Student: Which surface of the target, a bacteriohemerythrin from a Betaproteobacteria bacterium, does this minibinder cover?
Target: MDWIAWDDTLDTGHAGMDADHKELAELFNLLRDAVERGAGKAACAQVLDDIIRRAQTHFELEQRLMTQHRYPKAEQHAAEHAMLIGQALDYREGFDMDSATARSALMRFPEVWLAFHILFSDKELAAFLARTRDTPGEQ
Starting binder: MSIEDEEEIMDELFEIMRELIKEYKKFKSRGDPDDEEPEKIKAIIRPIIMALMAILRDLFKRELKR

Co-folded model of the target and the binder:
């Protein structure tokens, strides 16, 4: 099973976002590896909790940036965060209940979540921030 | 709808979203900075993926018996 491999198309150019995205990708790979090896339920749950915590912290950073810089698409971007976090929490709950559907979703959701959010939303935010904060030669 | 049917539907929805993302990446990699086509493609695909994620979430929540 091939996950979306990390490559330069996922780099946003914003150091904080790029660091968070790489950490999340590493945690998603760790979760997949644990599930495929048949690691114990508690070990998989710990990795999943780390993923949710880091995703929430990452989205909190982006919300602060969008508010501080008056990002025009903040509502659309925040709605995407809410959907992604809500799905992750739902799958976490199903994992506790030994749902086979939740385990299957956890193998597919991270790839789509990370690539979709970065390519369709975070790169746009990062480009906006670069134009408003670090305009070359104007300071 | 059986658990196996729900798993199959969810897997297919994830695969559709994955393929849409791959198609967008192919358009983006053609790389003319004056070309508006990647932005038009993104504007079409984004709401489709959001709708598919909403469907996935609704299907999963119905599967959770509470």

Tutor: It covers a mostly helical face. Binder helix 1 runs past the target's Thr101, Arg108 and Val112, while helix 2 crosses Phe120, Phe116, Met83 and Asp90. All structures and binding effects here are computed, not measured.

Student: What does E7V+M10Q+R18L do in helix 1?

Tutor: It outperforms the starting design in silico and becomes the baseline. Val7 still touches target Thr101, and Gln10 hydrogen-bonds to that residue's backbone. Leu18 gives up arginine's salt bridge to target Glu111 and only grazes the surface, but removing a positive charge near target Arg108 may help. No change can be credited alone.

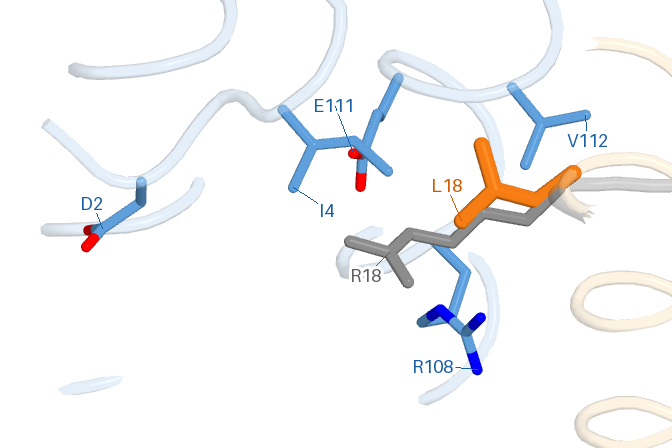
R18L near target Arg108, Glu111 and Val112, with the old side chain gray, the new one orange and target residues blue. These views use one predicted model apiece and draw its polar contacts as dashes; a bond that most other predictions lack is treated as absent in the text.

Student: What about K25M+R46M+L64I?

Tutor: This mutant is predicted to bind worse. Met25 loses lysine's salt bridge to target Asp7. Met46 still lies against target Phe116 and Phe120, but cannot pair with Glu80 and Glu124 as arginine does, so lost charge pairing is a likely cost. Ile64 slips off target Glu93.

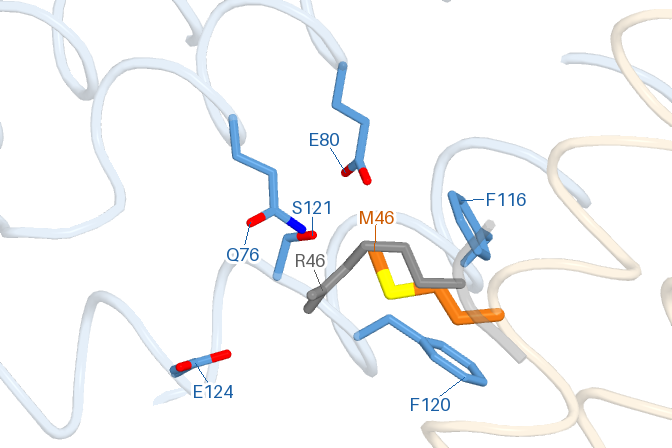
R46M among target Glu80, Phe116, Phe120 and Glu124.

Student: And L13A+Y24M+R57N?

Tutor: It scores below the baseline. Binder position 13 has no lasting target contact either way, and Met24 meets target Phe120 as tyrosine does. In helix 2, Asn57 replaces a salt bridge to target Asp90 with a neutral hydrogen bond, probably a weaker attachment.

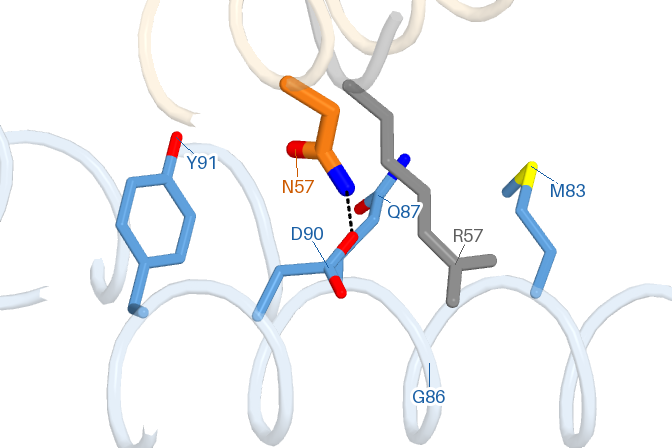
R57N beside target Gly86, Gln87 and Asp90.

Student: How does Q10H+I21F+K22V fare?

Tutor: It underperforms in silico. His10 hydrogen-bonds to target Tyr91 instead of the Thr101 backbone. Phe21 keeps target Ala115 and Phe116 but trades Phe120 for Leu119, so its ring may fit this nonpolar patch less well. Neither residue at 22 holds on to the target.

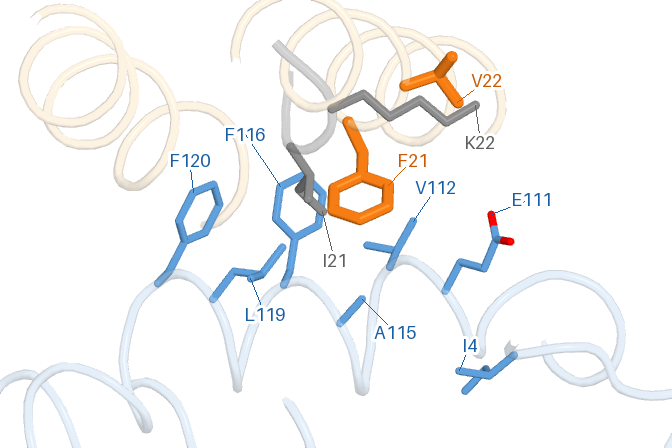
I21F+K22V near target Ala115, Phe116, Leu119 and Phe120.

Student: What happens with E15D+R46F+E63K?

Tutor: The combination is predicted to impair binding. Asp15 preserves the salt bridge to target Arg108. Phe46 retains arginine's packing but not its salt bridges, hinting that bulk is insufficient. Lys63, near the end of helix 2, loses glutamate's hydrogen bonds to target Ser99 and Thr101.

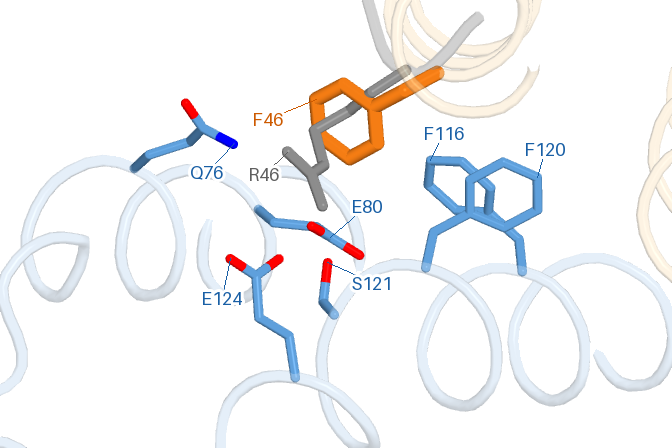
R46F with target Gln76, Glu80, Phe116 and Phe120.

Student: And D11S+I21K+R46M?

Tutor: It scores far below the baseline. Ser11 drops an already faint contact. Lys21 brings a charge against target Phe116 and loses Ala115 and Phe120, while Met46 forms no salt bridges. Disturbing both helices around the same aromatic patch may explain the large drop.

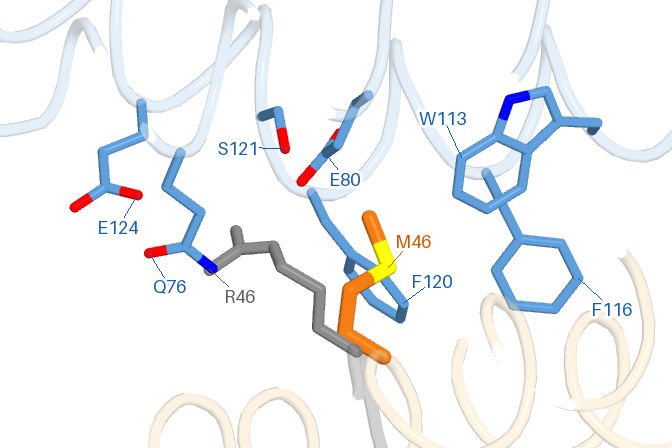
R46M beside target Glu80, Trp113 and Phe120.

Student: What is the prediction for M17D+R46M+F60D?

Tutor: It is predicted to bind much worse. Asp17 puts a carboxylate against the target's nonpolar Val112, and Met46 again lacks charge pairing. Asp60 gains hydrogen bonds to target Ser99, Thr101 and Ala102, but these may not repay stripping water from a charge where phenylalanine sat.

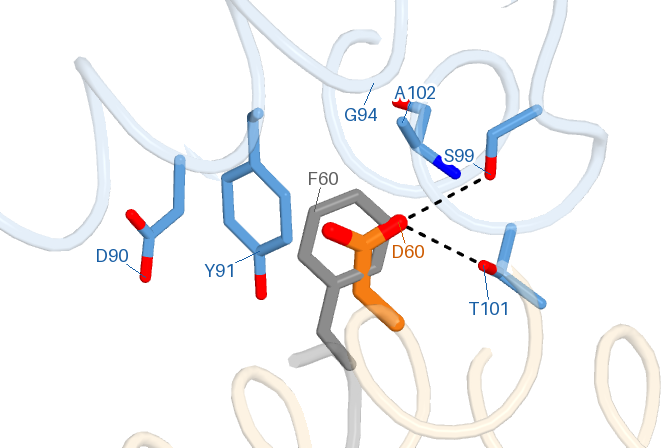
F60D near target Tyr91, Ser99, Thr101 and Ala102.

Student: How about L18Y+I49M+K61E?

Tutor: These changes are predicted to be tolerated, scoring about level, and the baseline stays. Tyr18 reaches target Asp2, Trp3 and Ile4 and hydrogen-bonds to Glu111, while Met49 adds target Phe109 and Trp113. However, Glu61 leaves target Asp90, and the binder shifts, losing its Val7 and Gln10 contacts with target Thr101. Gains and losses may cancel.

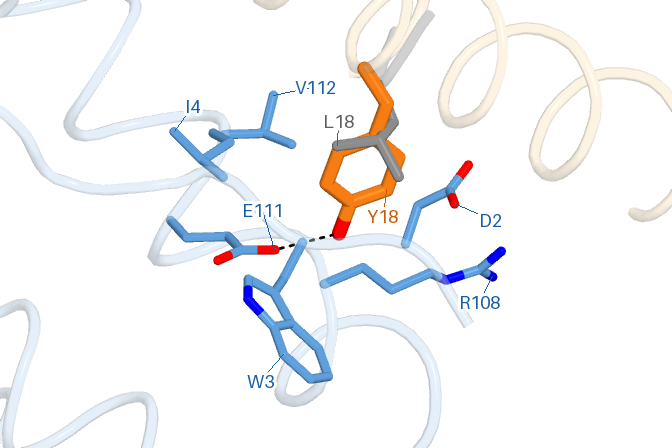
L18Y near target Trp3, Ile4 and Glu111, with the old binder laid onto the new pose.

Student: And L18E+I49L+R57A?

Tutor: This one underperforms in silico. Glu18 pairs with target Arg108, but binder Glu15 loses that same partner. Leu49 keeps target Phe116 and adds Phe120. The likeliest cost is Ala57, too short to reach target Gly86 and unable to pair with Asp90.

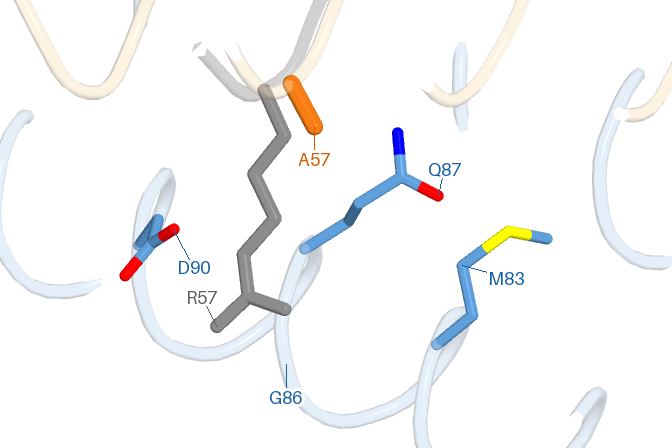
R57A beside target Gly86, Gln87 and Asp90.

Student: What does K42H+R46N+E63P do?

Tutor: It is predicted to be severely damaging. His42 and Asn46 forfeit the salt bridges to target Glu124 and Glu80. Pro63 loses the hydrogen bonds to target Ser99 and Thr101 and may distort the helix. Helix 2 thus seems loosened at both ends.

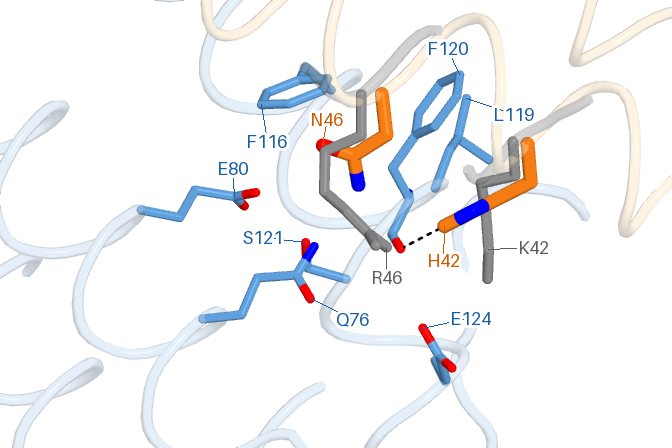
R46N+K42H near target Glu80, Phe120 and Glu124.

Student: And D11E+F14L+Y24D?

Tutor: The mutant scores far below the baseline, even though the longer Glu11 bonds to target Ser104 and Arg108. Leu14 loses phenylalanine's contacts with target Ala105 and Phe109, and Asp24 sets a charge against target Phe120. Poorer nonpolar packing probably outweighs the polar gains.

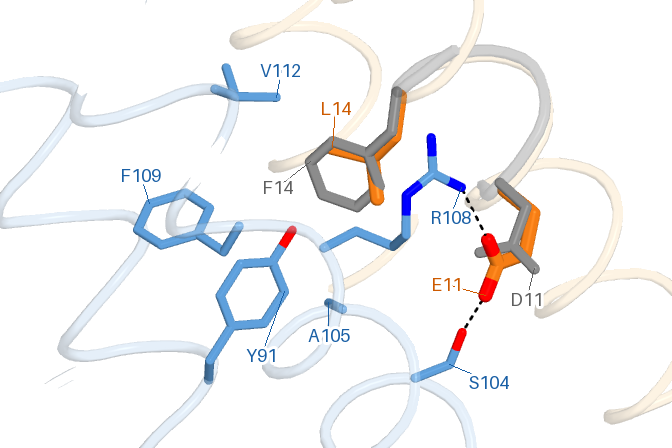
F14L+D11E with target Ser104, Ala105, Arg108 and Phe109.

Student: How does Q10R+I21L+E63K compare?

Tutor: It is predicted to bind far worse. Arg10 and Lys63 both lose hydrogen bonds to target Thr101, which may release that site from both helices. Leu21 exchanges target Ala115 and Phe120 for Leu119, suggesting that shape matters even between isomers.

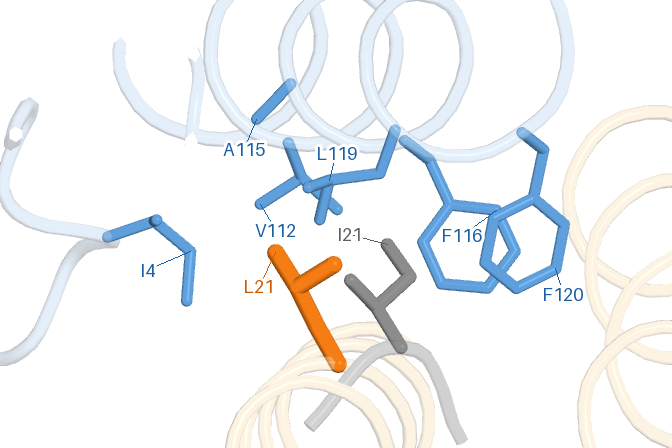
I21L among target Ala115, Phe116, Leu119 and Phe120.

Student: What about D11E+M50F+E63K?

Tutor: It underperforms in silico. Glu11 again engages target Ser104 and Arg108, but Lys63 loses its hold on the target. The rigid Phe50 touches target Ala79 and gives up Phe116, which flexible methionine reaches. Either loss could be responsible.

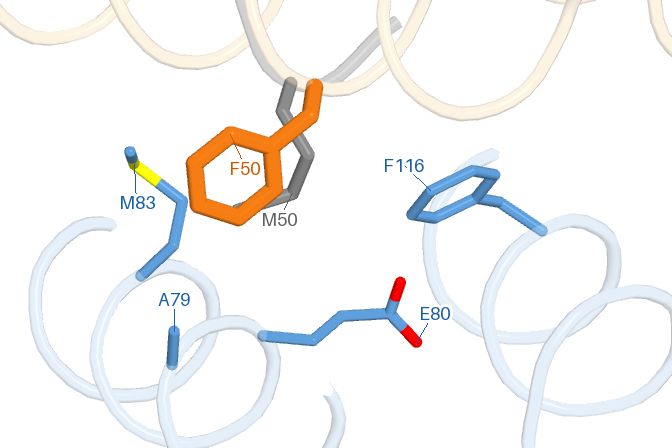
M50F near target Ala79, Glu80, Met83 and Phe116.

Student: And E6Y+A54R+F60I?

Tutor: This set is predicted to improve binding and becomes the new baseline. Tyr6, like glutamate, only brushes target Thr101. Arg54 rests on target Met83, which alanine scarcely reaches. Ile60 keeps phenylalanine's target neighbors, Asp90, Tyr91, Thr101 and Ala102. Added packing may help, though the contacts do not single out a cause.

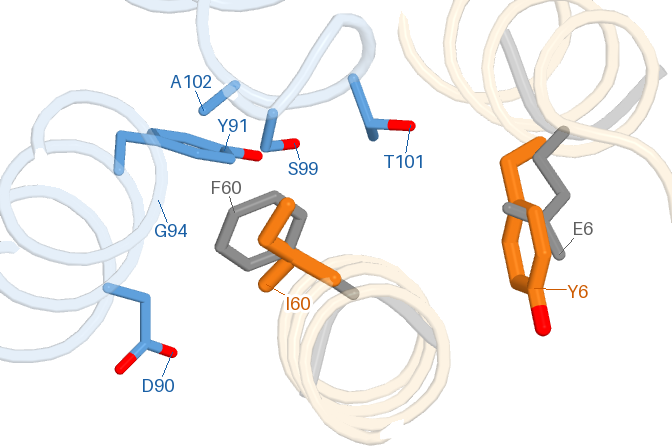
F60I+E6Y near target Asp90, Tyr91, Thr101 and Ala102.

Student: What comes of K25E+I49V+M50R?

Tutor: It scores far below the new baseline, with no reliable placement on the target, so only the old contacts can guide us. Lys25 lies against target Thr9 and Leu119, and both Ile49 and Met50 touch Phe116. Shrinking one of that pair and charging the other could disrupt the nonpolar center.

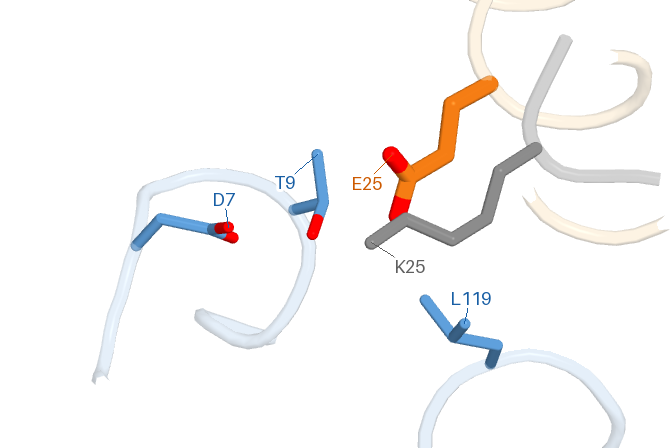
K25E near target Asp7, Thr9 and Leu119, with the mutant laid onto the earlier design's pose.

Student: And Y24Q+I49V+L56A?

Tutor: It is predicted to be highly damaging, and its position on the target is also uncertain. In the baseline, Tyr24 and Ile49 cover target Phe120 and Phe116, while Leu56 skims Gln87 and Tyr91. All these changes remove nonpolar bulk, which could weaken the interface or the binder's own fold.

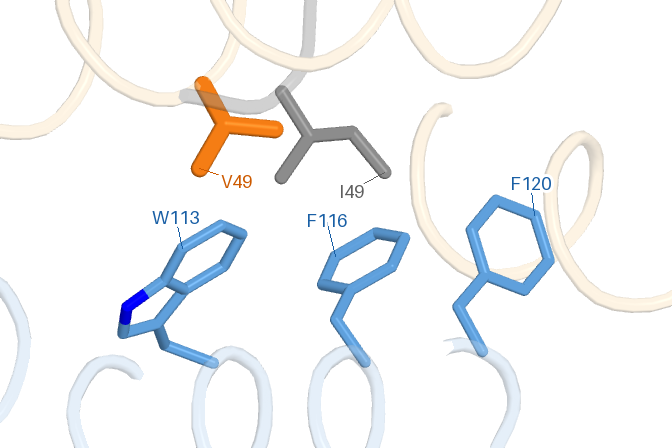
I49V beside target Trp113, Phe116 and Phe120.

Student: How does E15D+R54N+R57N do?

Tutor: It is predicted to bind worse. Asp15 keeps its pairing with target Arg108, but both asparagines pull back from target Met83. Asn57 also loses arginine's Gly86 backbone hydrogen bond and Asp90 salt bridge. Binder Lys61 picks up Asp90, apparently without making up the difference.

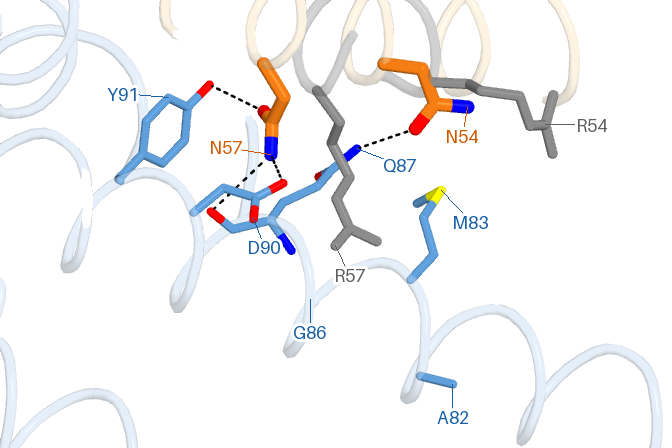
R57N+R54N with target Met83, Gly86, Gln87 and Asp90.

Student: And R57N+I60H+E63D?

Tutor: It scores below the baseline. Asn57 again gives up the salt bridge to target Asp90, and Asp63 hydrogen-bonds to target Thr101 instead of Ser99. His60 adds hydrogen bonds to Thr101 and the Asp90 backbone, yet this site may prefer a nonpolar side chain.

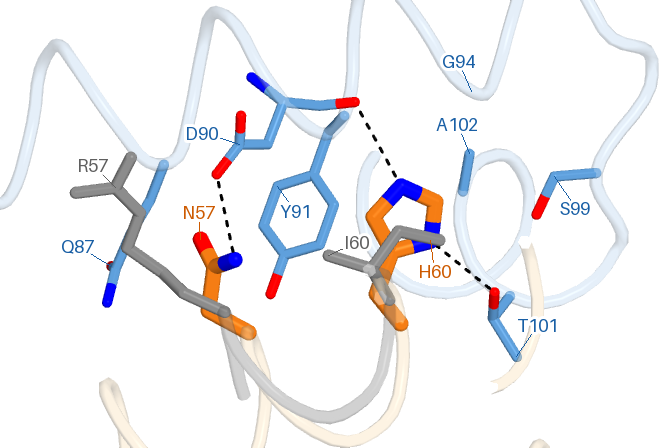
I60H+R57N near target Asp90, Tyr91, Ser99 and Thr101.

Student: Which design is best overall?

Tutor: The one carrying E7V+M10Q+R18L and E6Y+A54R+F60I. It is predicted to bind better than the start, with a confidently modelled interface.
Final binder: MSIEDYVEIQDELFEIMLELIKEYKKFKSRGDPDDEEPEKIKAIIRPIIMALMRILRDLIKRELKR

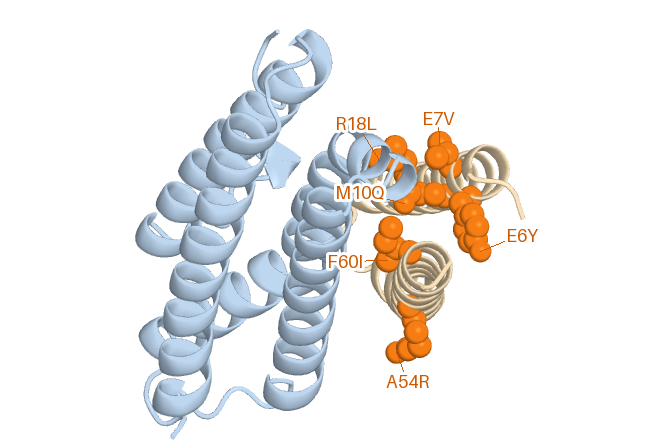
The whole final complex, with the target pale blue, the binder pale orange and side chains that differ from the start as orange spheres.

Student: So what does this target want from a binder?

Tutor: The changes come in groups, so each preference is an inference. The predictions favor a nonpolar center, with binder Phe14, Met17, Ile21, Tyr24, Ile49 and Met50 covering target Phe109, Val112, Phe116 and Phe120. They also favor a nonpolar side chain, such as Ile60, against target Tyr91.

Around that center, they favor long positive side chains facing target acids: Lys42 at Glu124, Arg46 at Glu80 and Arg57 at Asp90. Binder Gln10 and Glu63 supply hydrogen bonds around target Ser99 and Thr101, while position 18 appears more flexible in what it accepts.

They disfavor charging or shrinking the nonpolar center, replacing Arg46 or Arg57 with neutral residues, and putting lysine or proline at 63. Extra hydrogen bonds are no assurance of better predicted binding when they come at the expense of packing or salt bridges.